Researcher: The target is a phage tail assembly chaperone: MNLNELRAAGGFIESALVRKEITWTRVPAGRKKAVSDTFQVFVRRNSFGAVERLFSAEGDQQSRNARYLAECIRLGETGEESLTYEQAYDLDPALGFLLLQAVGEVNRVEDAEKN
The starting minibinder is: SEAALRRRVQELIFEINFLIEQRLPESKTSSKAYKQMEKAYAKAENSEDKIKGLEELLAELERIAAAIEAQ

Folding the sequences together gives this model.
Amino acid sequence: MNLNELRAAGGFIESALVRKEITWTRVPAGRKKAVSDTFQVFVRRNSFGAVERLFSAEGDQQSRNARYLAECIRLGETGEESLTYEQAYDLDPALGFLLLQAVGEVNRVEDAEKN
Amino acid sequence: SEAALRRRVQELIFEINFLIEQRLPESKTSSKAYKQMEKAYAKAENSEDKIKGLEELLAELERIAAAIEAQ
């Protein structure tokens, strides 16, 4: 096994995105009726080093959830748009949890070899 | 302080997300855990006493984490 063979076998995380469908339901301020929107987001898989960095505790003053979402969530028709940290931090909480779920489903550490 | 509680909440949500990724392989089961966190978070956001609301949120998040780890 050399680097070229390892790369061809998928050993490195690439820019490949996984499309996920989100249904966000909420009650707008001053309204009683819920509104639902169904749309697509794209999820970037984390690399080994990116995951390790997210678990680093020291000196980090930012929300790790917001940073995780900013790193992994892509928008636009082909996933061409990124969230900034500030945009991720300002997400509606219900939407934030839905996006965390979508990212978790793509980055789940269950045994991939079983598939 | 409020700031300290908010930081602890953020860290615990992140830890629970990682626990879900490792321990709850089924989408339906993981969806329940995320919905529980969302509901608890919304309750805290609507609390008039921010400190008490955050303390209750933290307690509920700890219960969710313990339930996942027991699996």

Modeller: Every structure and binding outcome here is predicted, and none is measured.

Researcher: Is the binder variant F14T better, worse or the same as the starting design?

Modeller: Worse, by prediction. F14, on the binder's first helix, nestles among target residues L54, F55, R64, N65 and Y68. With threonine, no reliable bound arrangement emerges, perhaps because a small polar group cannot fill the ring's space. The starting design remains the template, meaning the best design so far.

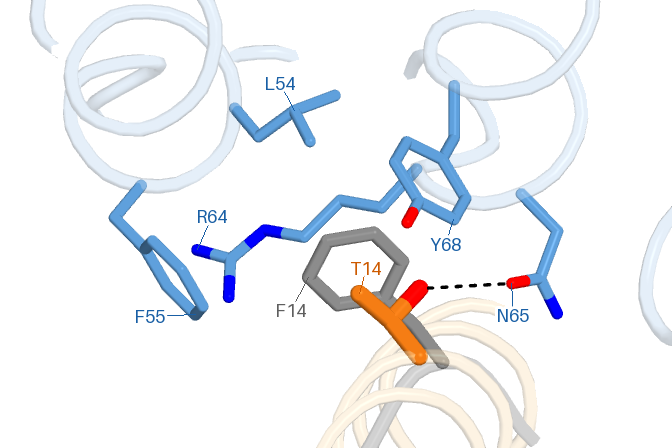
F14T beside target L54, F55, R64, N65 and Y68, with the old side chain gray, the new one orange and target residues blue. Only one of the repeated predictions is pictured each time, with dashes for its possible hydrogen bonds; a bond that most other predictions lack is treated as absent in the text.

Researcher: Does I13D strengthen binding?

Modeller: No, predicted binding gets much weaker. Binder I13 rests against target F97, and with aspartate the binder's placement becomes uncertain. Burying a charge against that hydrophobic ring is probably costly.

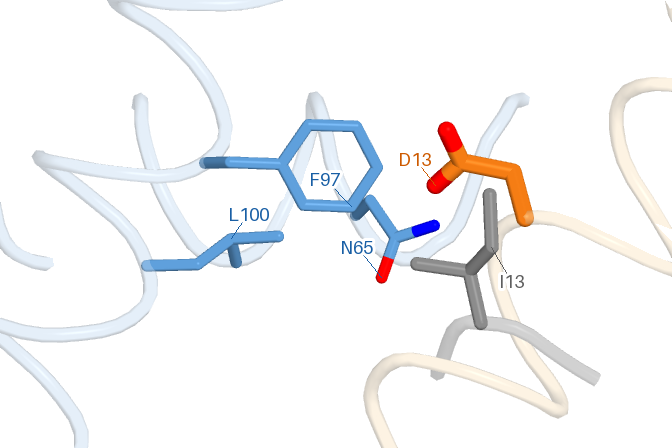
I13D laid onto the earlier design's pose, with target N65, F97 and L100.

Researcher: Say the binder carries E11D. Gain, loss or no real change?

Modeller: No real change is predicted. E11, on the first helix, has no consistent partner. Aspartate forms a salt bridge with target R64, but an exposed ion pair may barely repay the cost of displacing water. The template keeps E11.

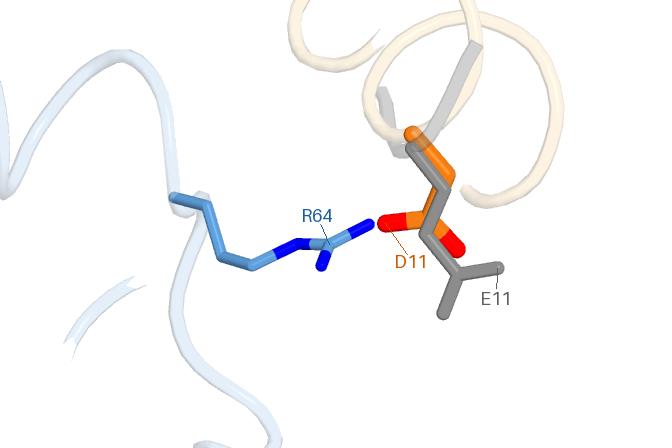
E11D with target R64.

Researcher: With M37F, is binding increased, decreased or unchanged?

Modeller: Sharply decreased, in the prediction. M37 reaches target F97 from the binder's second helix, and the variant cannot be placed with confidence. Flexible methionine may fit where a rigid ring cannot.

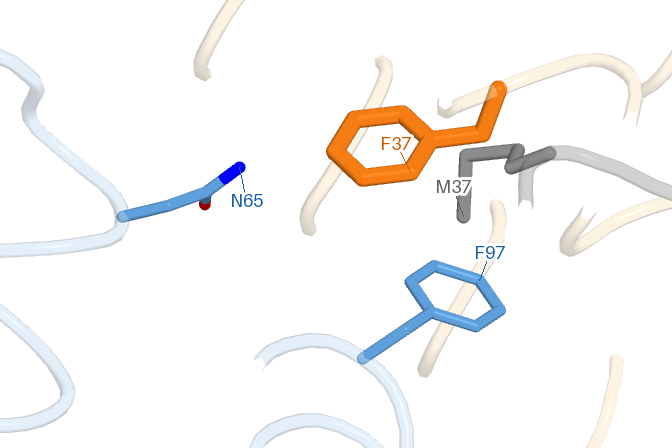
M37F near target N65 and F97.

Researcher: Does F14I hurt or help?

Modeller: It hurts predicted binding, leaving no dependable pose. Isoleucine is hydrophobic, yet it loses ground as threonine does, suggesting that the pocket around target L54, F55 and Y68 needs the ring's size and flatness.

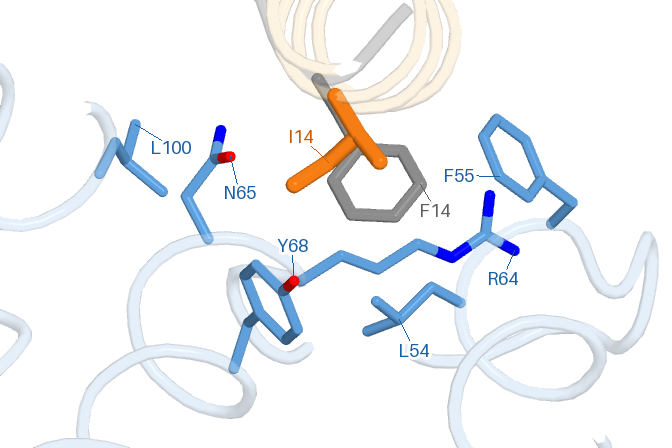
F14I among target L54, F55, R64, N65, Y68 and L100.

Researcher: How does I13L compare with the template?

Modeller: It is predicted to be worse. Isoleucine's contact with target F97 gives way to an uncertain complex. Leucine does less harm than aspartate, so hydrophobicity probably counts here, but branching seems to matter too.

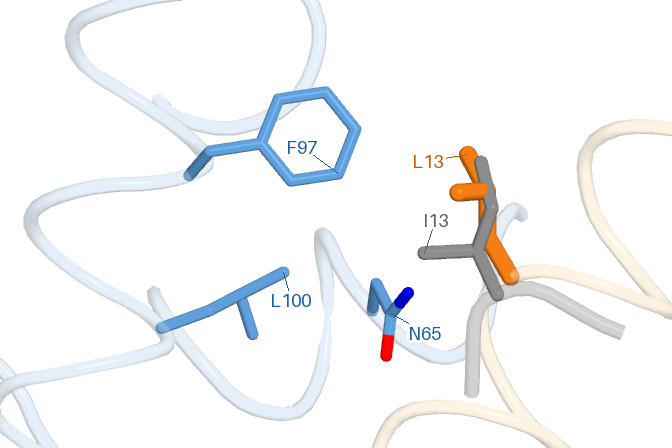
I13L beside target N65, F97 and L100.

Researcher: Does Q10D make binding stronger?

Modeller: Yes, modelled binding strengthens. Q10, on the binder's first helix, hydrogen-bonds to target N65 only through its backbone. Aspartate keeps that bond, sits against target S63, and adds hydrogen bonds to S63, N65 and the backbone of R64. Its short carboxylate appears to suit this spot where a target loop enters a helix. Binder R7 loses its bond to the backbone of target D60, but Q10D joins the template.

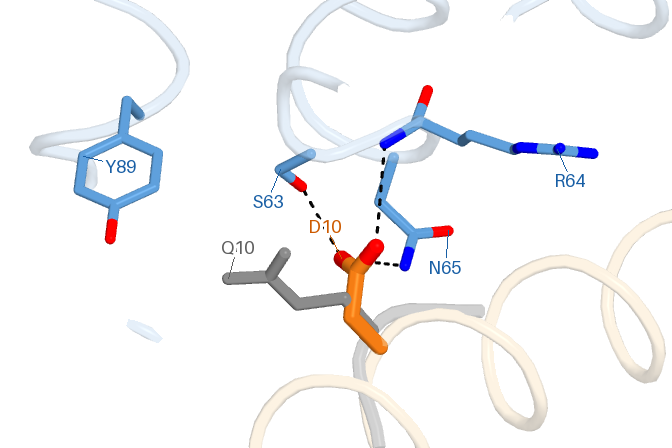
Q10D with target S63, R64, N65 and Y89.

Researcher: Suppose the next trial is D10A. Gain, loss or little difference?

Modeller: A large predicted loss, with no trustworthy pose. A methyl group cannot reproduce aspartate's side-chain hydrogen bonds to target S63, R64 and N65, which suggests they anchor the binder.

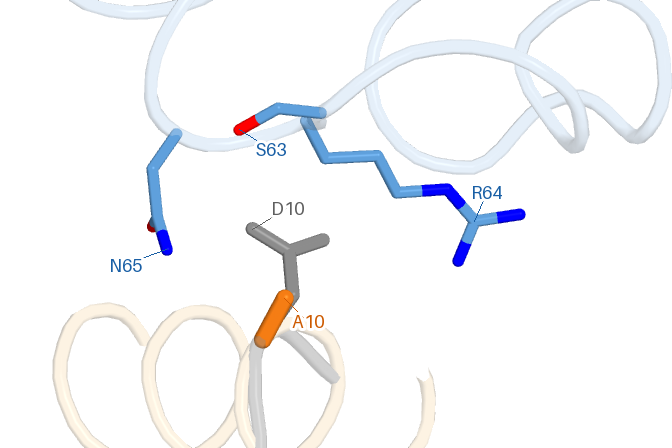
D10A beside target S63, R64 and N65.

Researcher: How would you classify the effect of Y34N?

Modeller: Computed binding is greatly decreased. Y34, on the binder's second helix, lies against target L100 and Q101 and hydrogen-bonds to the L100 backbone. Asparagine touches only Q101, and binder S31 loses its hydrogen bond to that residue. A new backbone bond between binder E21 and target V109 apparently cannot compensate for the missing ring.

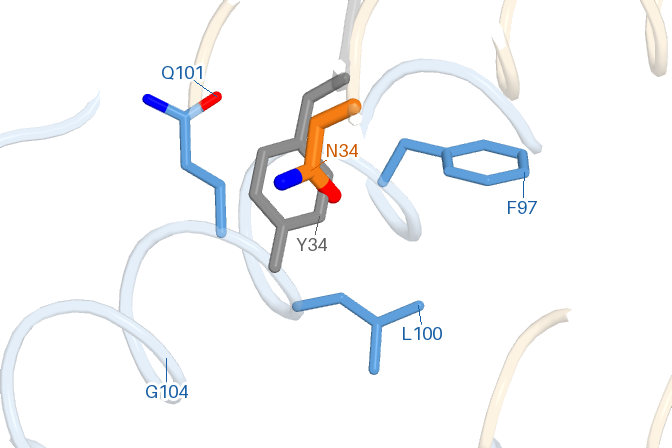
Y34N with target F97, L100, Q101 and G104.

Researcher: Is F14E a help or a hindrance?

Modeller: A severe hindrance to predicted binding. The ring's packing around target L54, F55 and Y68 gives way to an unresolved pose. Glutamate probably adds the cost of a buried charge to that of losing the ring, even with target R64 nearby.

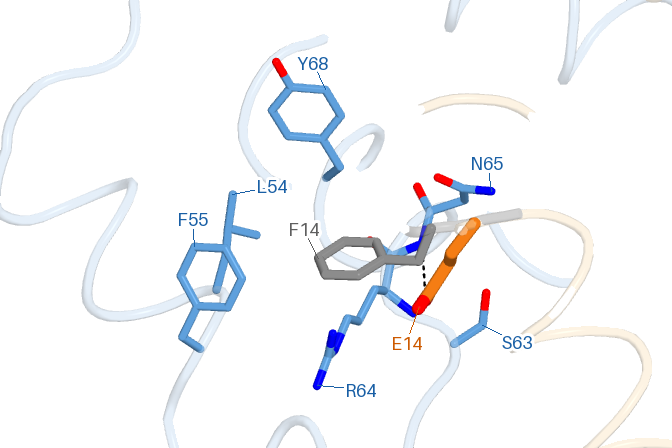
F14E among target L54, F55, S63, R64, N65 and Y68.

Researcher: Is Y41V better than the template, worse or the same?

Modeller: Worse, as modelled. Y41, on the binder's second helix, covers target P93 and F97. Valine keeps only the F97 contact, presumably being too short to span both.

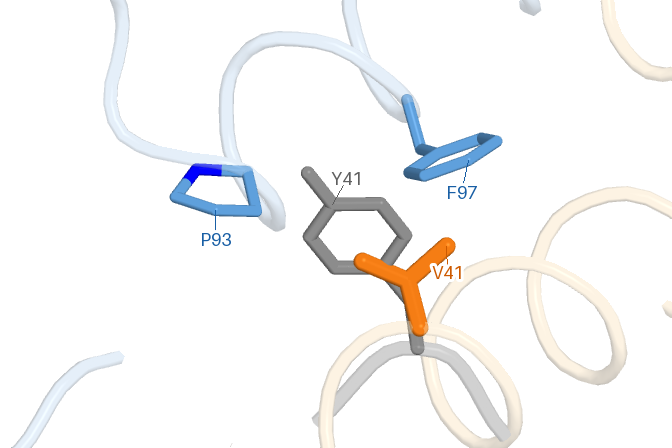
Y41V against target P93 and F97.

Researcher: Does R7K strengthen binding?

Modeller: Yes, it is predicted to. In the template, R7 on the first helix has no stable contact. Lysine hydrogen-bonds to the backbone of D60 in a target loop, which may outweigh its closeness to the positive charge of target R64. The template now carries R7K and Q10D.

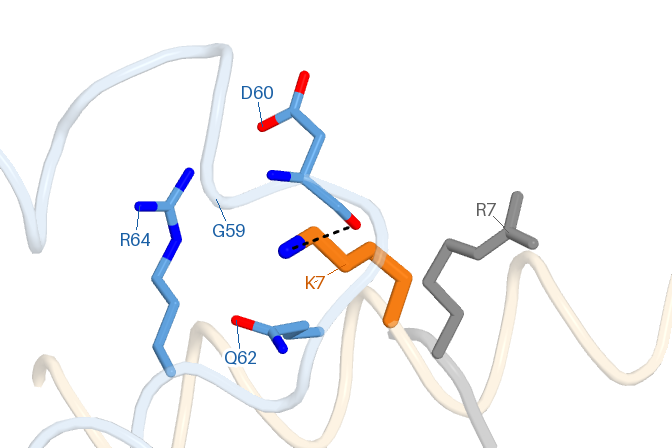
R7K near target G59, D60, Q62 and R64.

Researcher: Say K7H follows. Gain, loss or no real change?

Modeller: No real change is expected. Histidine only grazes target D60, so lysine's hydrogen bond cannot be the whole explanation. Being mostly neutral, histidine may trade that bond for less repulsion from target R64. The template keeps K7.

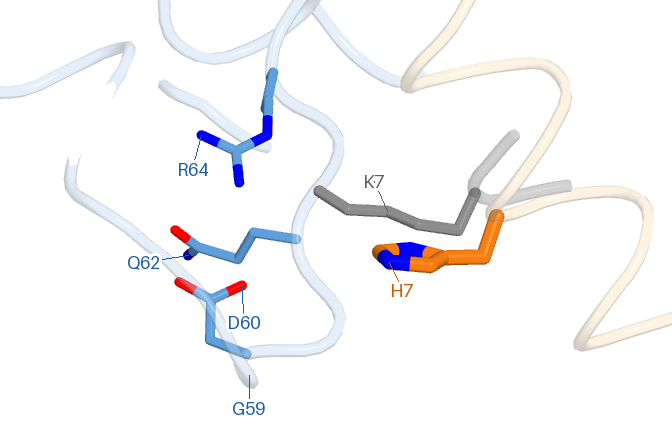
K7H near target G59, D60, Q62 and R64.

Researcher: Does D10E leave binding increased, decreased or unchanged?

Modeller: Decreased, by prediction. Of aspartate's bonds to target S63, R64 and N65, only the one from its own backbone to N65 survives. Binder I13 also loses contact with target N65, and binder F14 with target Y68. The charge is the same, so the extra length likely spoils the fit.

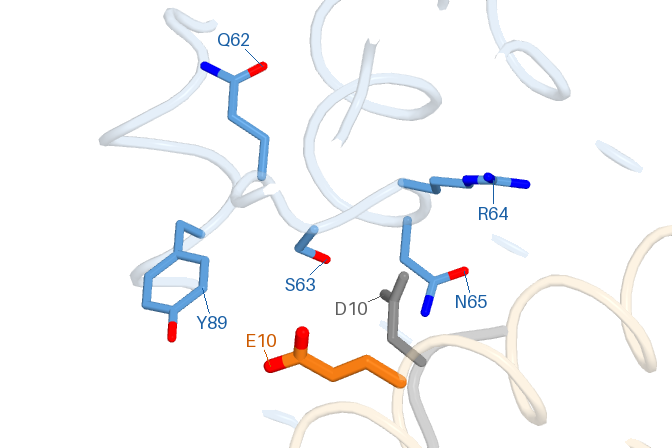
D10E with target Q62, S63, R64, N65 and Y89.

Researcher: Does the substitution Y41E hurt or help?

Modeller: It hurts modelled binding badly, and no convincing complex remains. Tyrosine covers target P93 and F97, and valine at least reaches F97, whereas a charged group seems poorly suited to this nonpolar patch.

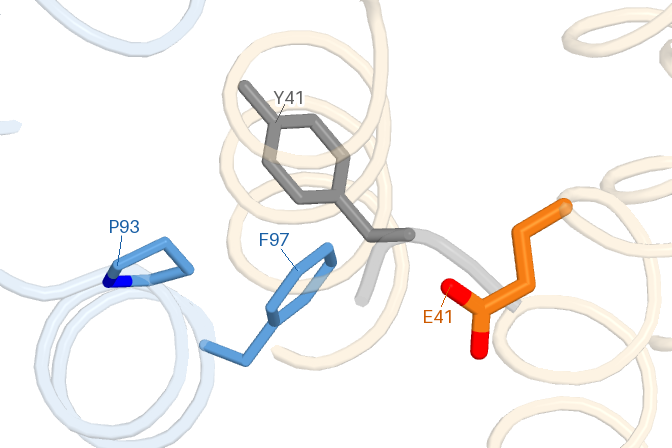
Y41E laid onto the earlier design's pose, with target P93 and F97.

Researcher: Does D10S come out better, worse or the same?

Modeller: Worse, in the prediction. Serine retains the bond from its backbone to target N65 but none of aspartate's other links. It is less damaging than alanine, yet a lone hydroxyl apparently cannot replace the carboxylate.

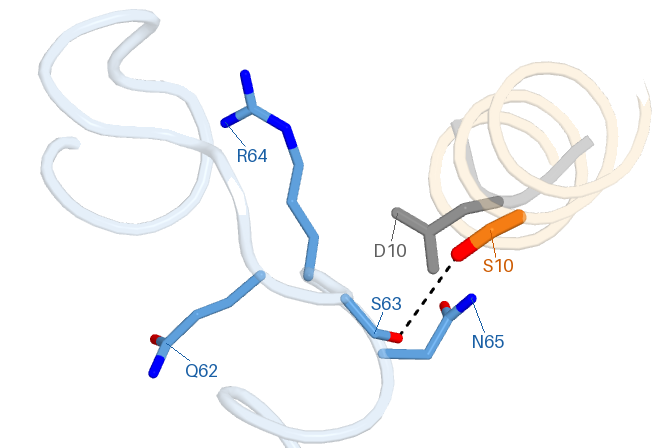
D10S beside target Q62, S63, R64 and N65.

Researcher: Is binding stronger with E21Q?

Modeller: Yes, predicted binding is stronger, and E21Q enters the template. At this first-helix position, both side chains lie against target G104, E105 and R108, so the contacts do not explain the gain. Removing a negative charge beside E105 may relieve repulsion.

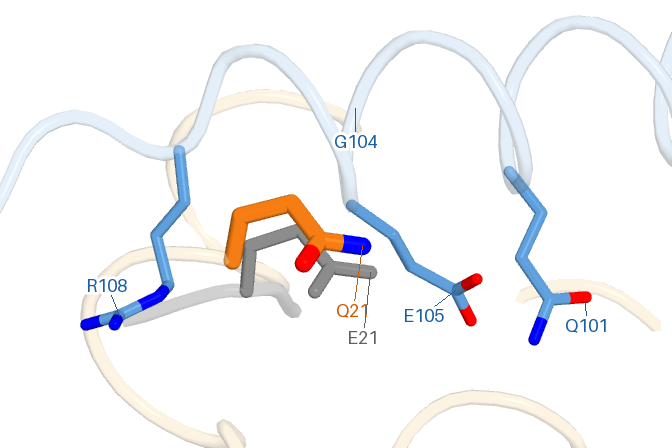
E21Q with target Q101, G104, E105 and R108.

Researcher: Which design is best overall?

Modeller: The one combining R7K, Q10D and E21Q, which has a confidently modelled interface and is predicted to bind far better than the start: SEAALRKRVDELIFEINFLIQQRLPESKTSSKAYKQMEKAYAKAENSEDKIKGLEELLAELERIAAAIEAQ

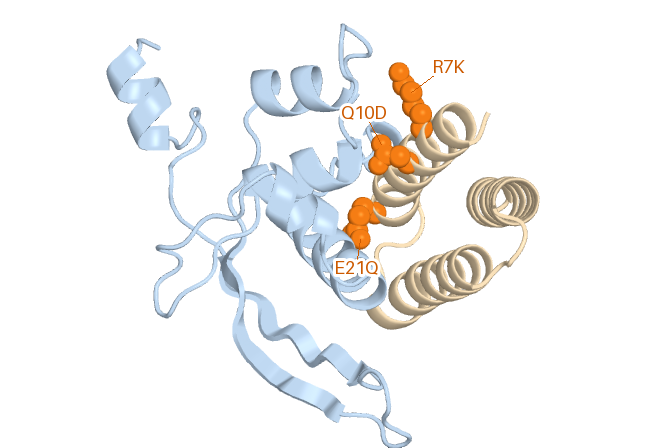
The whole final complex, with the target pale blue, the binder pale orange and the side chains that differ from the start as orange spheres.

Researcher: What does this target want from a binder?

Modeller: The predictions favor closely fitted hydrophobic side chains beside a polar anchor. Binder F14 fills the pocket formed by target L54, F55, R64, N65 and Y68. Binder I13, M37 and Y41 gather around target F97, with the tyrosine also covering target P93, while binder Y34 spans target L100 and Q101. The anchor is binder D10, bonding to target S63, R64 and N65, where alanine, serine and glutamate all fall short.

At the edges, the predictions prefer glutamine to glutamate at binder position 21, and lysine to arginine at position 7, where histidine does about as well as lysine. Either acid serves at position 11. They argue against shrinking the binder's aromatics at 14, 34 and 41, changing the branching at 13 or placing phenylalanine at 37, and strongly against acidic side chains at 13, 14 or 41.